# Variants of a minibinder against a DUF2249 domain-containing protein

The target was a DUF2249 domain-containing protein from Burkholderiales.

Target sequence: MKQTVPSIQLDLRMLAPRERHPLIFSAFGELDIGQRLELISDHDPHLLRSHFQIERPGQFAWDDVERGPHTWRVAITKVAAAADTIASAGYCCGGGCGGGA

Starting binder sequence: SPRLVYILNLKDGYSLLAFYDRKTRTLFIEIRSKDGNIVLYYQKVVSKSEIKENIERFYRRLMPFFGDFNPDIKVELLN

The predicted pose of the binder on its target:
Amino acid sequence: MKQTVPSIQLDLRMLAPRERHPLIFSAFGELDIGQRLELISDHDPHLLRSHFQIERPGQFAWDDVERGPHTWRVAITKVAAAADTIASAGYCCGGGCGGGA
Amino acid sequence: SPRLVYILNLKDGYSLLAFYDRKTRTLFIEIRSKDGNIVLYYQKVVSKSEIKENIERFYRRLMPFFGDFNPDIKVELLN
Repeated sequence: MKQTVPSIQLDLRMLAPRERHPLIFSAFGELDIGQRLELISDHDPHLLRSHFQIERPGQFAWDDVERGPHTWRVAITKVAAAADTIASAGYCCGGGCGGGA
Repeated sequence: SPRLVYILNLKDGYSLLAFYDRKTRTLFIEIRSKDGNIVLYYQKVVSKSEIKENIERFYRRLMPFFGDFNPDIKVELLN
């Protein structure tokens, strides 16, 4: 069983839309490696996942804990610090993850 | 069990509450809406001497997004 208690949990439904993206990325920055940020949303956060791939390549793992249709819950785990990101870029691949692995 | 060590009333009925569990040496911080719902939950293993500095850092890095930021915040822990 994975750790079920996140280091940070944000209920996005309670936040103004303009505040969500900056807060999410600041919260991710507070994580130590191995810690996770869990998000609760009222819609599929697939655009946010795309932003993480652009802004934090190789630094995170994305887990859809719950996929709607009423509530979306995602866990974002920090897997590398920013200083280590080049080697881990595109780490979503199994064994031999592209270009950097 | 965790013991409440700090509370701060925020704009729009939000509250910041911090708890410390001596057994696990864990600081917990919650931001609650006026309805009592937890909007943000944070935890970190810290020594007792680091509690104030971690609450202040949390406040400065995350609280501007909740609409009320006081750069002169002074954290005085509860008994």

Nothing was measured in a lab: every structure and every outcome here was a computed prediction.

Round 1. According to the prediction, changing R to P at position 61 left the binder far worse at binding the target than the starting design, which remained the baseline. R61, in the binder's helix, had rested against target E30 and formed a salt bridge with it. The proline variant could not be placed reliably on the target. Proline removes the charge and tends to break a helix, and either effect may have contributed.

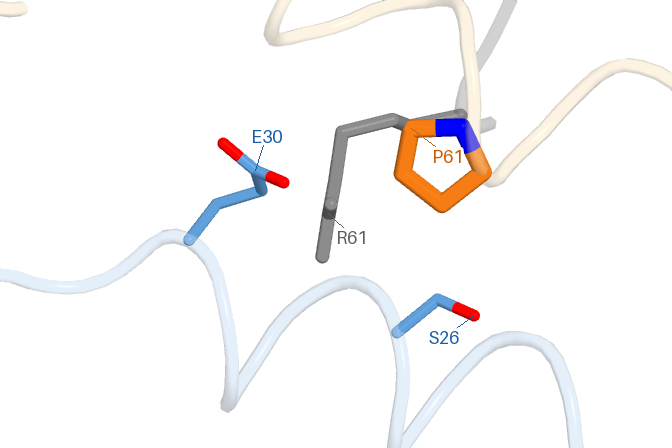
R to P at position 61, with the old side chain in gray, the new one in orange and target S26 and E30 in blue. Here and below, any dashes link polar atoms that lie close in one sampled model; some don't hold up in repeat predictions, and the text doesn't count them.

Round 2. The predicted outcome of Y to R at position 41 was a gain in binding, and this variant became the baseline. Y41, on the binder's fourth strand, had shared a backbone hydrogen bond with Q9 on a target strand. Arginine preserved that pairing and added a side-chain hydrogen bond to Q9. A long, polar side chain may suit this spot, though the new bond was not necessarily the reason.

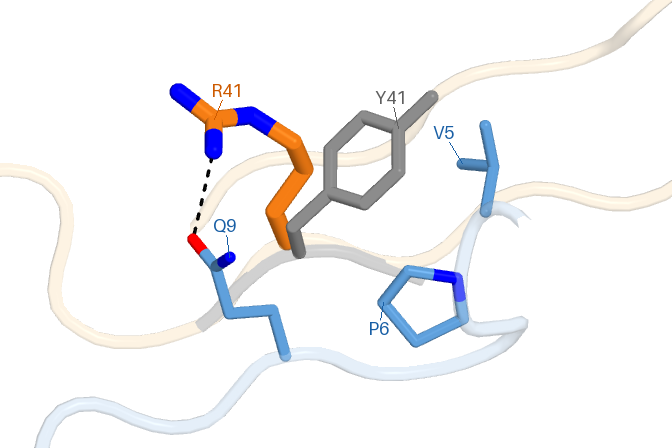
Y to R at position 41, with target V5, P6 and Q9.

Round 3. Applied to this binder, L to F at position 62 was predicted to benefit binding, and it was carried forward. The helix leucine had lain against target S26, A27 and E30, whereas phenylalanine met L23, A27 and E30. The larger ring plausibly fitted the nonpolar patch at L23 and A27 better. Elsewhere, binder R57 regained a salt bridge to target E30 seen in the starting design, R61 gained a hydrogen bond to the backbone of target S26, and R41 lost its side-chain bond to target Q9.

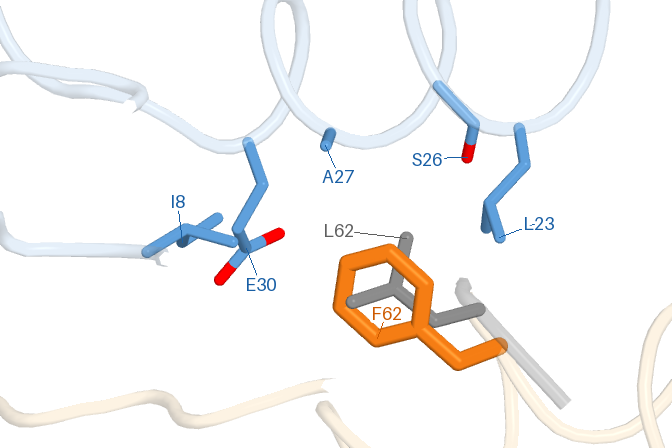
L to F at position 62, with target I8, L23, S26, A27 and E30.

Round 4. Changing Y to Q at position 42 made for a better predicted binder and a new baseline. On the fourth strand, tyrosine had leaned on target I8 and E30. Glutamine still touched I8 and now hydrogen-bonded to E30, suggesting that its amide was a better-placed partner for that carboxylate. Binder R57 also settled against E30, while L40 lost contact with target I8 and F62 with target E30.

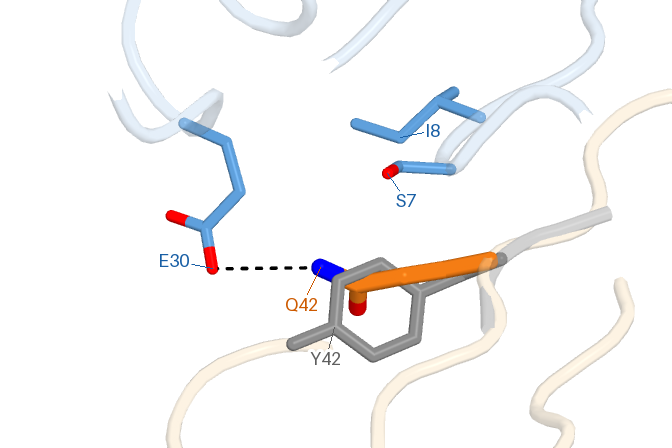
Y to Q at position 42, with target S7, I8 and E30.

Round 5. The variant with E to R at position 53 was predicted to bind about as well as the baseline and was not kept. Neither side chain at this helix position made a lasting contact with the target, which probably explains why even a charge reversal mattered so little.

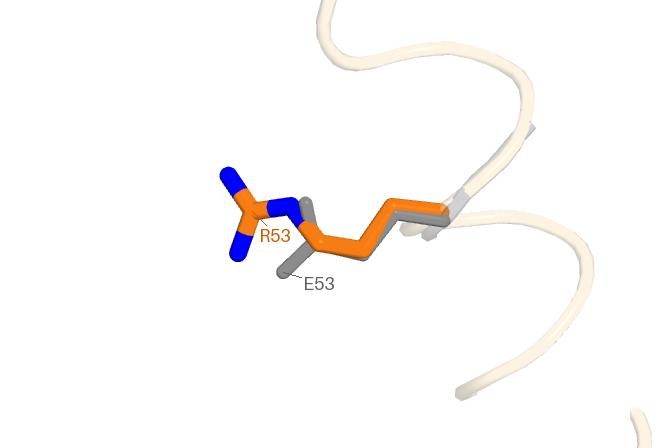
E to R at position 53, with no target residue near enough to be drawn.

Round 6. The changes were Q to F at position 42, Q to N at position 43, and R to N at positions 57 and 61. Their computed outcome was a large loss of binding, so the baseline stood. F42 still touched target I8 but could not hydrogen-bond to target E30. N57 made no steady contact, and N61 touched E30 with a neutral hydrogen bond in place of a salt bridge. N43 retained the backbone pairing with target S7, trading contact with V5 for a bond to the backbone of P6. Binder L40 and F62 recovered their contacts with I8 and E30, respectively. Weaker polar pairing around E30 was a likely cause, but no single change could be blamed.

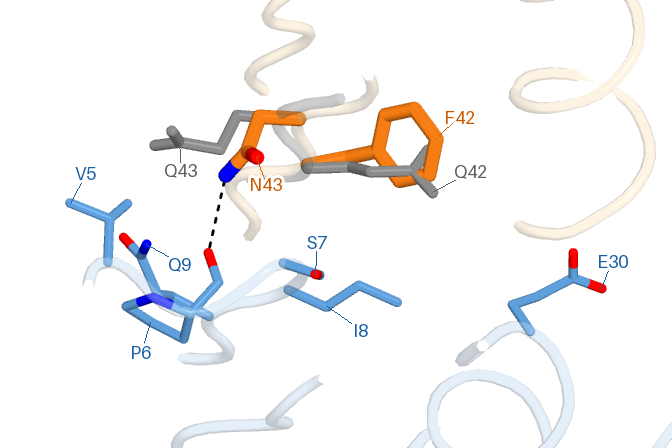
Q to N at position 43 and Q to F at position 42, with target V5 through Q9 and E30.

Round 7. Changing R back to Y at position 41 was predicted to be detrimental to binding, so arginine stayed. Both residues made the backbone bond to target Q9, and tyrosine additionally lay against target V5 and Q9. The preference agreed with round 2, but the contacts did not explain it, since the baseline's arginine had already lost its side-chain bond.

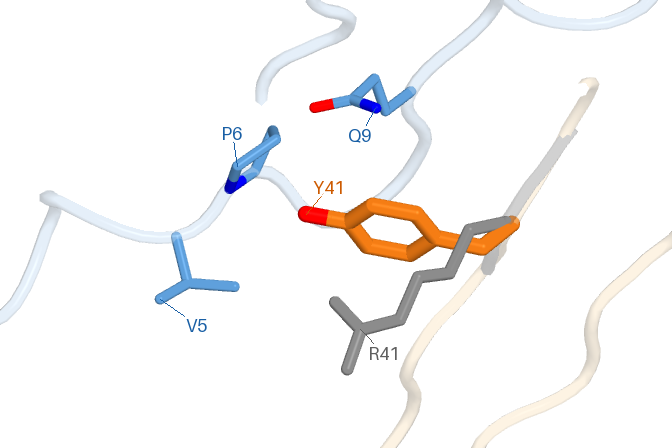
R to Y at position 41, with target V5, P6 and Q9.

Round 8. Against the target, S to V at position 33 made for an essentially unchanged binder in the prediction, and serine was retained. On the binder's third strand, S33 had only grazed target M14. Valine made fuller contact, and binder R61 gained a hydrogen bond to target S26, but these additions brought no evident advantage.

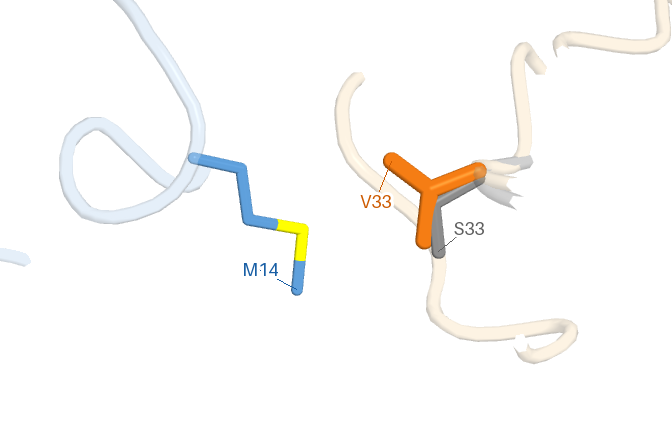
S to V at position 33, with target M14.

Round 9. This variant combined S to Y at position 33, V to W at position 39, R to W at position 41 and F to E at position 65. According to the prediction, it bound far worse than the baseline, and it was dropped. V39 and R41 had paired with the target backbone at D11 and Q9, while F65 in the helix had covered target P22, L23 and S26. No dependable bound arrangement emerged. Crowding by the new rings and a charge facing a largely nonpolar patch were both possible causes.

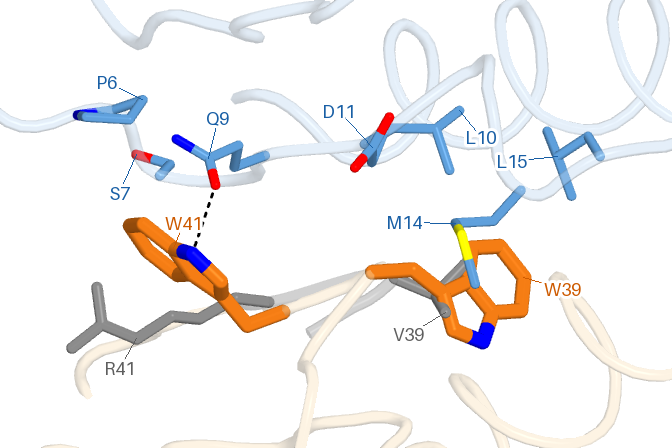
V to W at position 39 and R to W at position 41, with target residues including Q9, D11, M14 and L15.

Round 10. The changes were Y to F at position 6, I to R at position 7, S to D at position 33 and F to H at position 62. The predicted result was a large loss of binding, and none was kept. Binder positions 6 and 7, on the first strand, had no steady target contact before or after, and position 33 still only brushed target M14. H62 hydrogen-bonded to target E30 but gave up phenylalanine's contacts with L23, S26 and A27. Binder Q42 lost its bond to E30, and R57 no longer lay against that residue. Lost packing at position 62 was a plausible cause, though it was not tested alone.

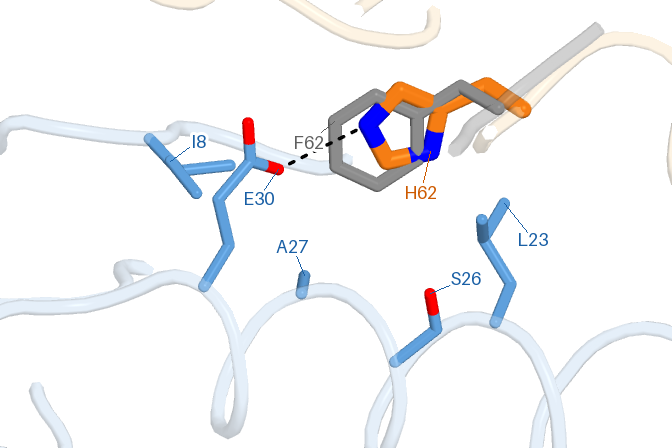
F to H at position 62, with target I8, L23, S26, A27 and E30.

Round 11. Applied together, V to A at position 39, R to A at position 57, F to D at position 65 and F to Y at position 66 were predicted to be highly detrimental to binding and were discarded. A39 preserved the backbone bond to target D11 and the contact with M14, and Y66 still met target L15 and L23. However, A57 lost the salt bridge and packing with target E30, and D65 scarcely reached L23, leaving P22 and S26 behind. The contacts pointed toward positions 57 and 65 without establishing the share of either.

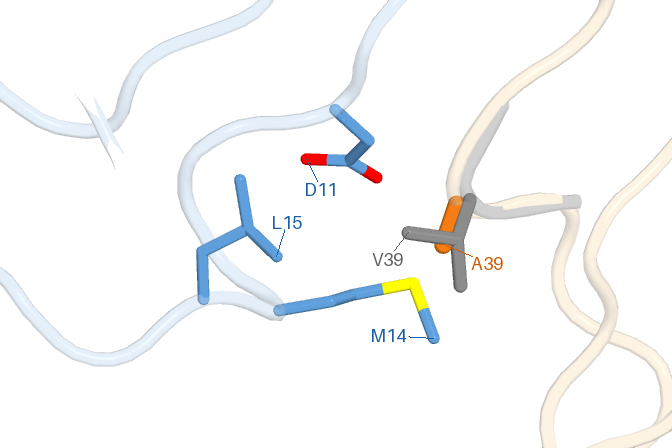
V to A at position 39, with target D11, M14 and L15.

Round 12. Combining V to E at position 39, R to L at position 41, F to N at position 62 and F to A at position 66 made for a far worse predicted binder, and the baseline held. The variant's placement was too uncertain to read contacts from. It lacked the F62 and F66 rings that had met target L23, and it put an acid where V39 had adjoined target D11 and M14. Lost nonpolar surface and charge repulsion may both have played a part.

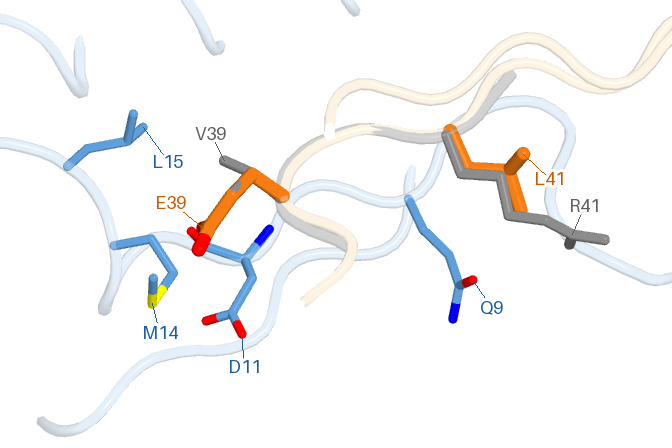
V to E at position 39 and R to L at position 41, overlaid on the baseline's pose, with target Q9, D11, M14 and L15.

Round 13. As modelled, the variant with S to M at position 33 bound much like the baseline, and it was not adopted. Methionine turned serine's glancing touch on target M14 into a fuller contact. As with valine in round 8, extra nonpolar contact here appeared to add little.

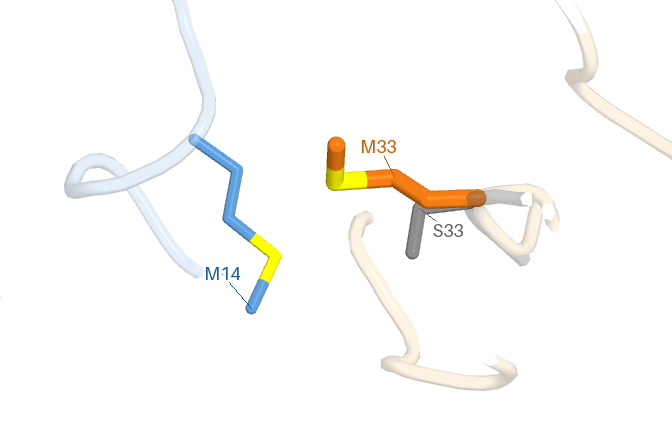
S to M at position 33, with target M14.

Round 14. The outcome of R to M at position 61 was a predicted loss of binding, so arginine remained. R61 had formed a salt bridge with target E30 and a hydrogen bond to the backbone of S26. Methionine merely skimmed both, and binder Q42 also lost its bond to E30. Because methionine is long and sits comfortably in helices, the loss suggested that arginine's charged, hydrogen-bonding tip mattered.

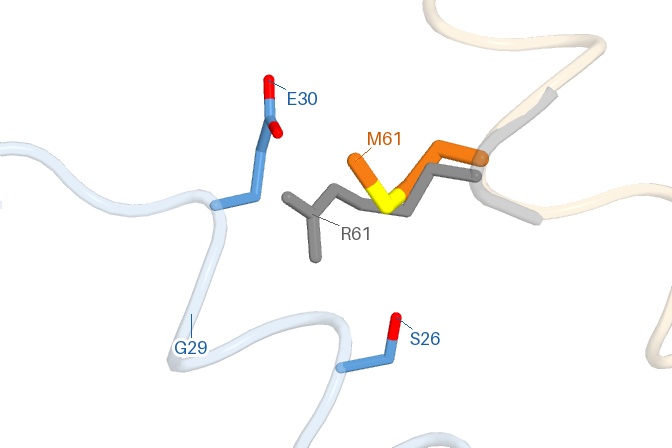
R to M at position 61, with target S26, G29 and E30.

Round 15. In this binder, F to H at position 66 was predicted to harm binding severely, and it was set aside. Phenylalanine had nestled against target L15 and L23, whereas histidine held no steady contact. Target S26 also lost its packing with binder F65 and gained packing with R61. A smaller, more polar ring was probably a poor match for the leucines.

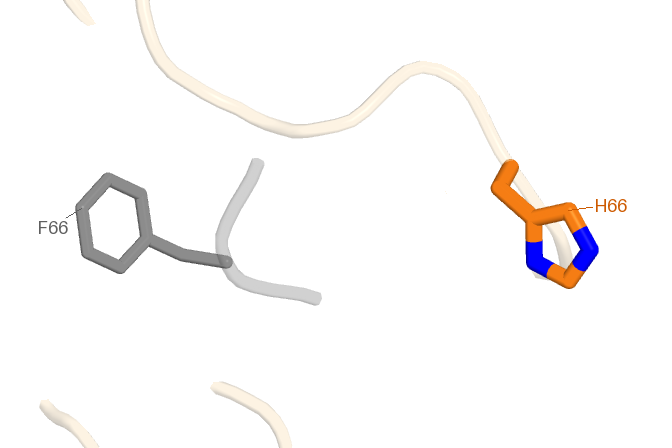
F to H at position 66, with the old binder overlaid on the new pose and no target residue near enough to be drawn.

Round 16. Together, S to D at position 33, M to A at position 63, D to A at position 68 and N to Q at position 79 left predicted binding about the same, and the baseline did not move. D33 only grazed target M14, as serine had. Position 63 in the helix and positions 68 and 79 in loops had no steady target contact in either form, which probably explains their tolerance. Binder R61 gained a hydrogen bond to target S26, and F62 a contact with target E30, without apparent benefit.

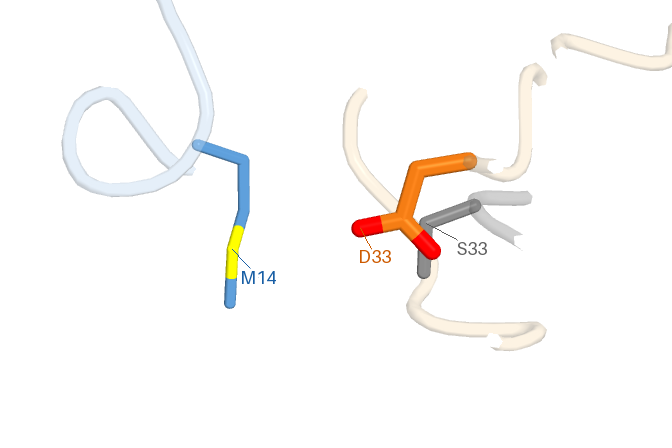
S to D at position 33, with target M14.

Round 17. This variant carried I to K at position 7, M to A at position 63, F to W at position 66 and D to A at position 68. According to the prediction, it bound better than the baseline, and all four changes were carried forward. Only position 66 steadily touched the target, with tryptophan retaining L23 but losing L15. Binder F62 also gained contact with target E30. The larger ring was a reasonable candidate for the gain, since both alanines had appeared in the neutral round 16. Still, no change was isolated, and the contacts offered no clear explanation.

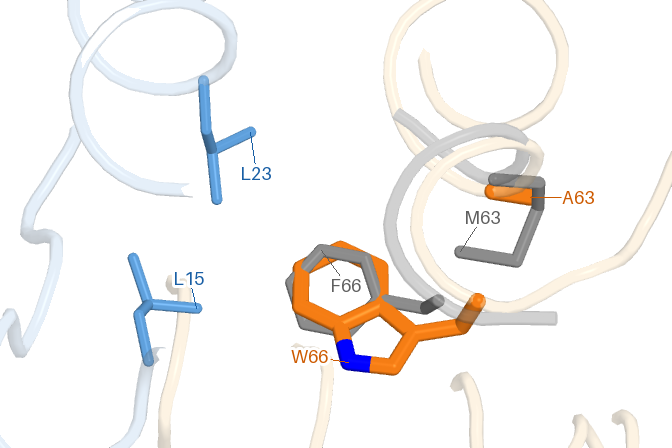
F to W at position 66 and M to A at position 63, with target L15 and L23.

Round 18. The computed outcome of L to E at position 40 was a large loss of binding, and leucine stayed. L40, on the fourth strand, had sat against target L10. The glutamate variant found no convincing position on the target, plausibly because the same fit would have buried a charge against nonpolar side chains.

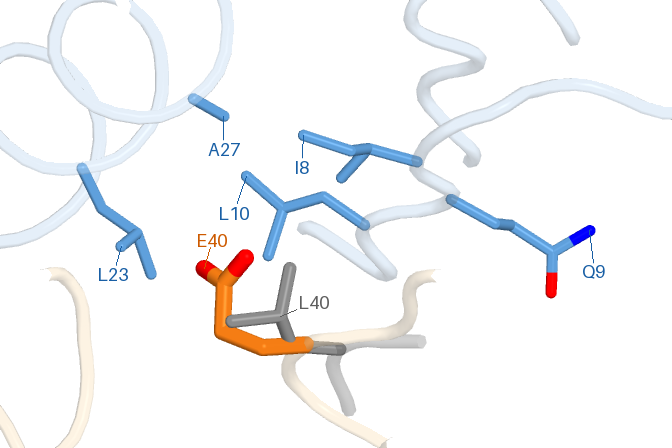
L to E at position 40, overlaid on the baseline's pose, with target I8, Q9, L10, L23 and A27.

Round 19. Changing Y to I at position 14 was predicted to be neutral for binding and was not kept. Binder Y14, on the second strand, had made only faint contact with target M14, and isoleucine made no lasting contact at all. That touch was apparently dispensable.

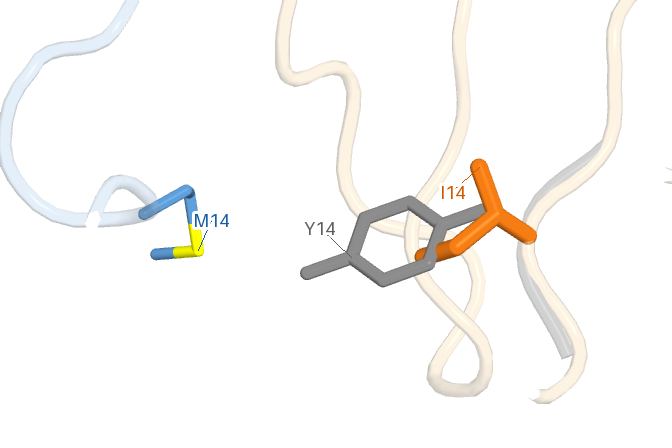
Y to I at binder position 14, with target M14.

The best design overall came from round 17, with a confidently modelled interface and far better predicted binding than the start. It carried I to K at position 7, Y to R at 41, Y to Q at 42, L to F at 62, M to A at 63, F to W at 66 and D to A at 68.

Final binder sequence: SPRLVYKLNLKDGYSLLAFYDRKTRTLFIEIRSKDGNIVLRQQKVVSKSEIKENIERFYRRFAPFWGAFNPDIKVELLN

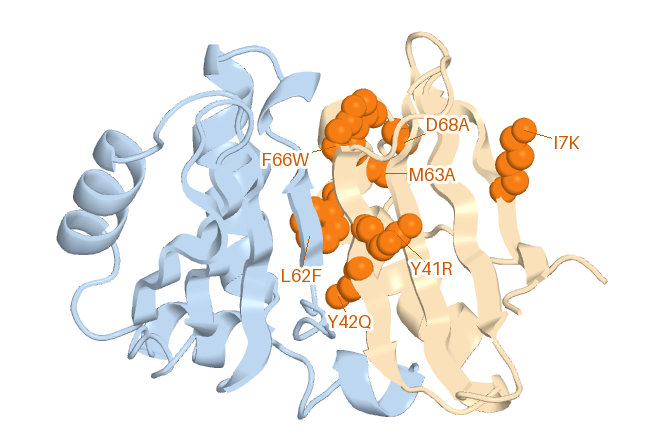
The whole final complex, with the target in pale blue, the binder in pale orange and side chains that differ from the start as orange spheres.

For this target, the predictions favored a binder strand paired with the target's own, through backbone bonds from binder positions 39, 41 and 43 to target D11, Q9 and S7. Along it they preferred nonpolar leucine at 40 against target L10, and arginine over tyrosine at 41. Binder N37 and V39 covered target M14, and further contact there from position 33 brought no gain.

Against the target helix, the predictions favored large, nonpolar aromatic side chains around L23, supplied by binder F62, F65 and W66. Single changes supported phenylalanine over leucine at 62 and over histidine at 66, while the evidence for F65 and for tryptophan came only from combined changes. Beside that patch, the favored designs surrounded target E30 with a hydrogen-bonding glutamine at 42 and positively charged arginines at 57 and 61.

The predictions argued against proline at 61, an acid at 40, histidine at 66 and removal of the charged partners of target E30. Combinations that put polar or acidic residues at 62 or 65 also fared far worse. Binder positions 14, 33 and 53 tolerated the single changes tried but offered no predicted advantage.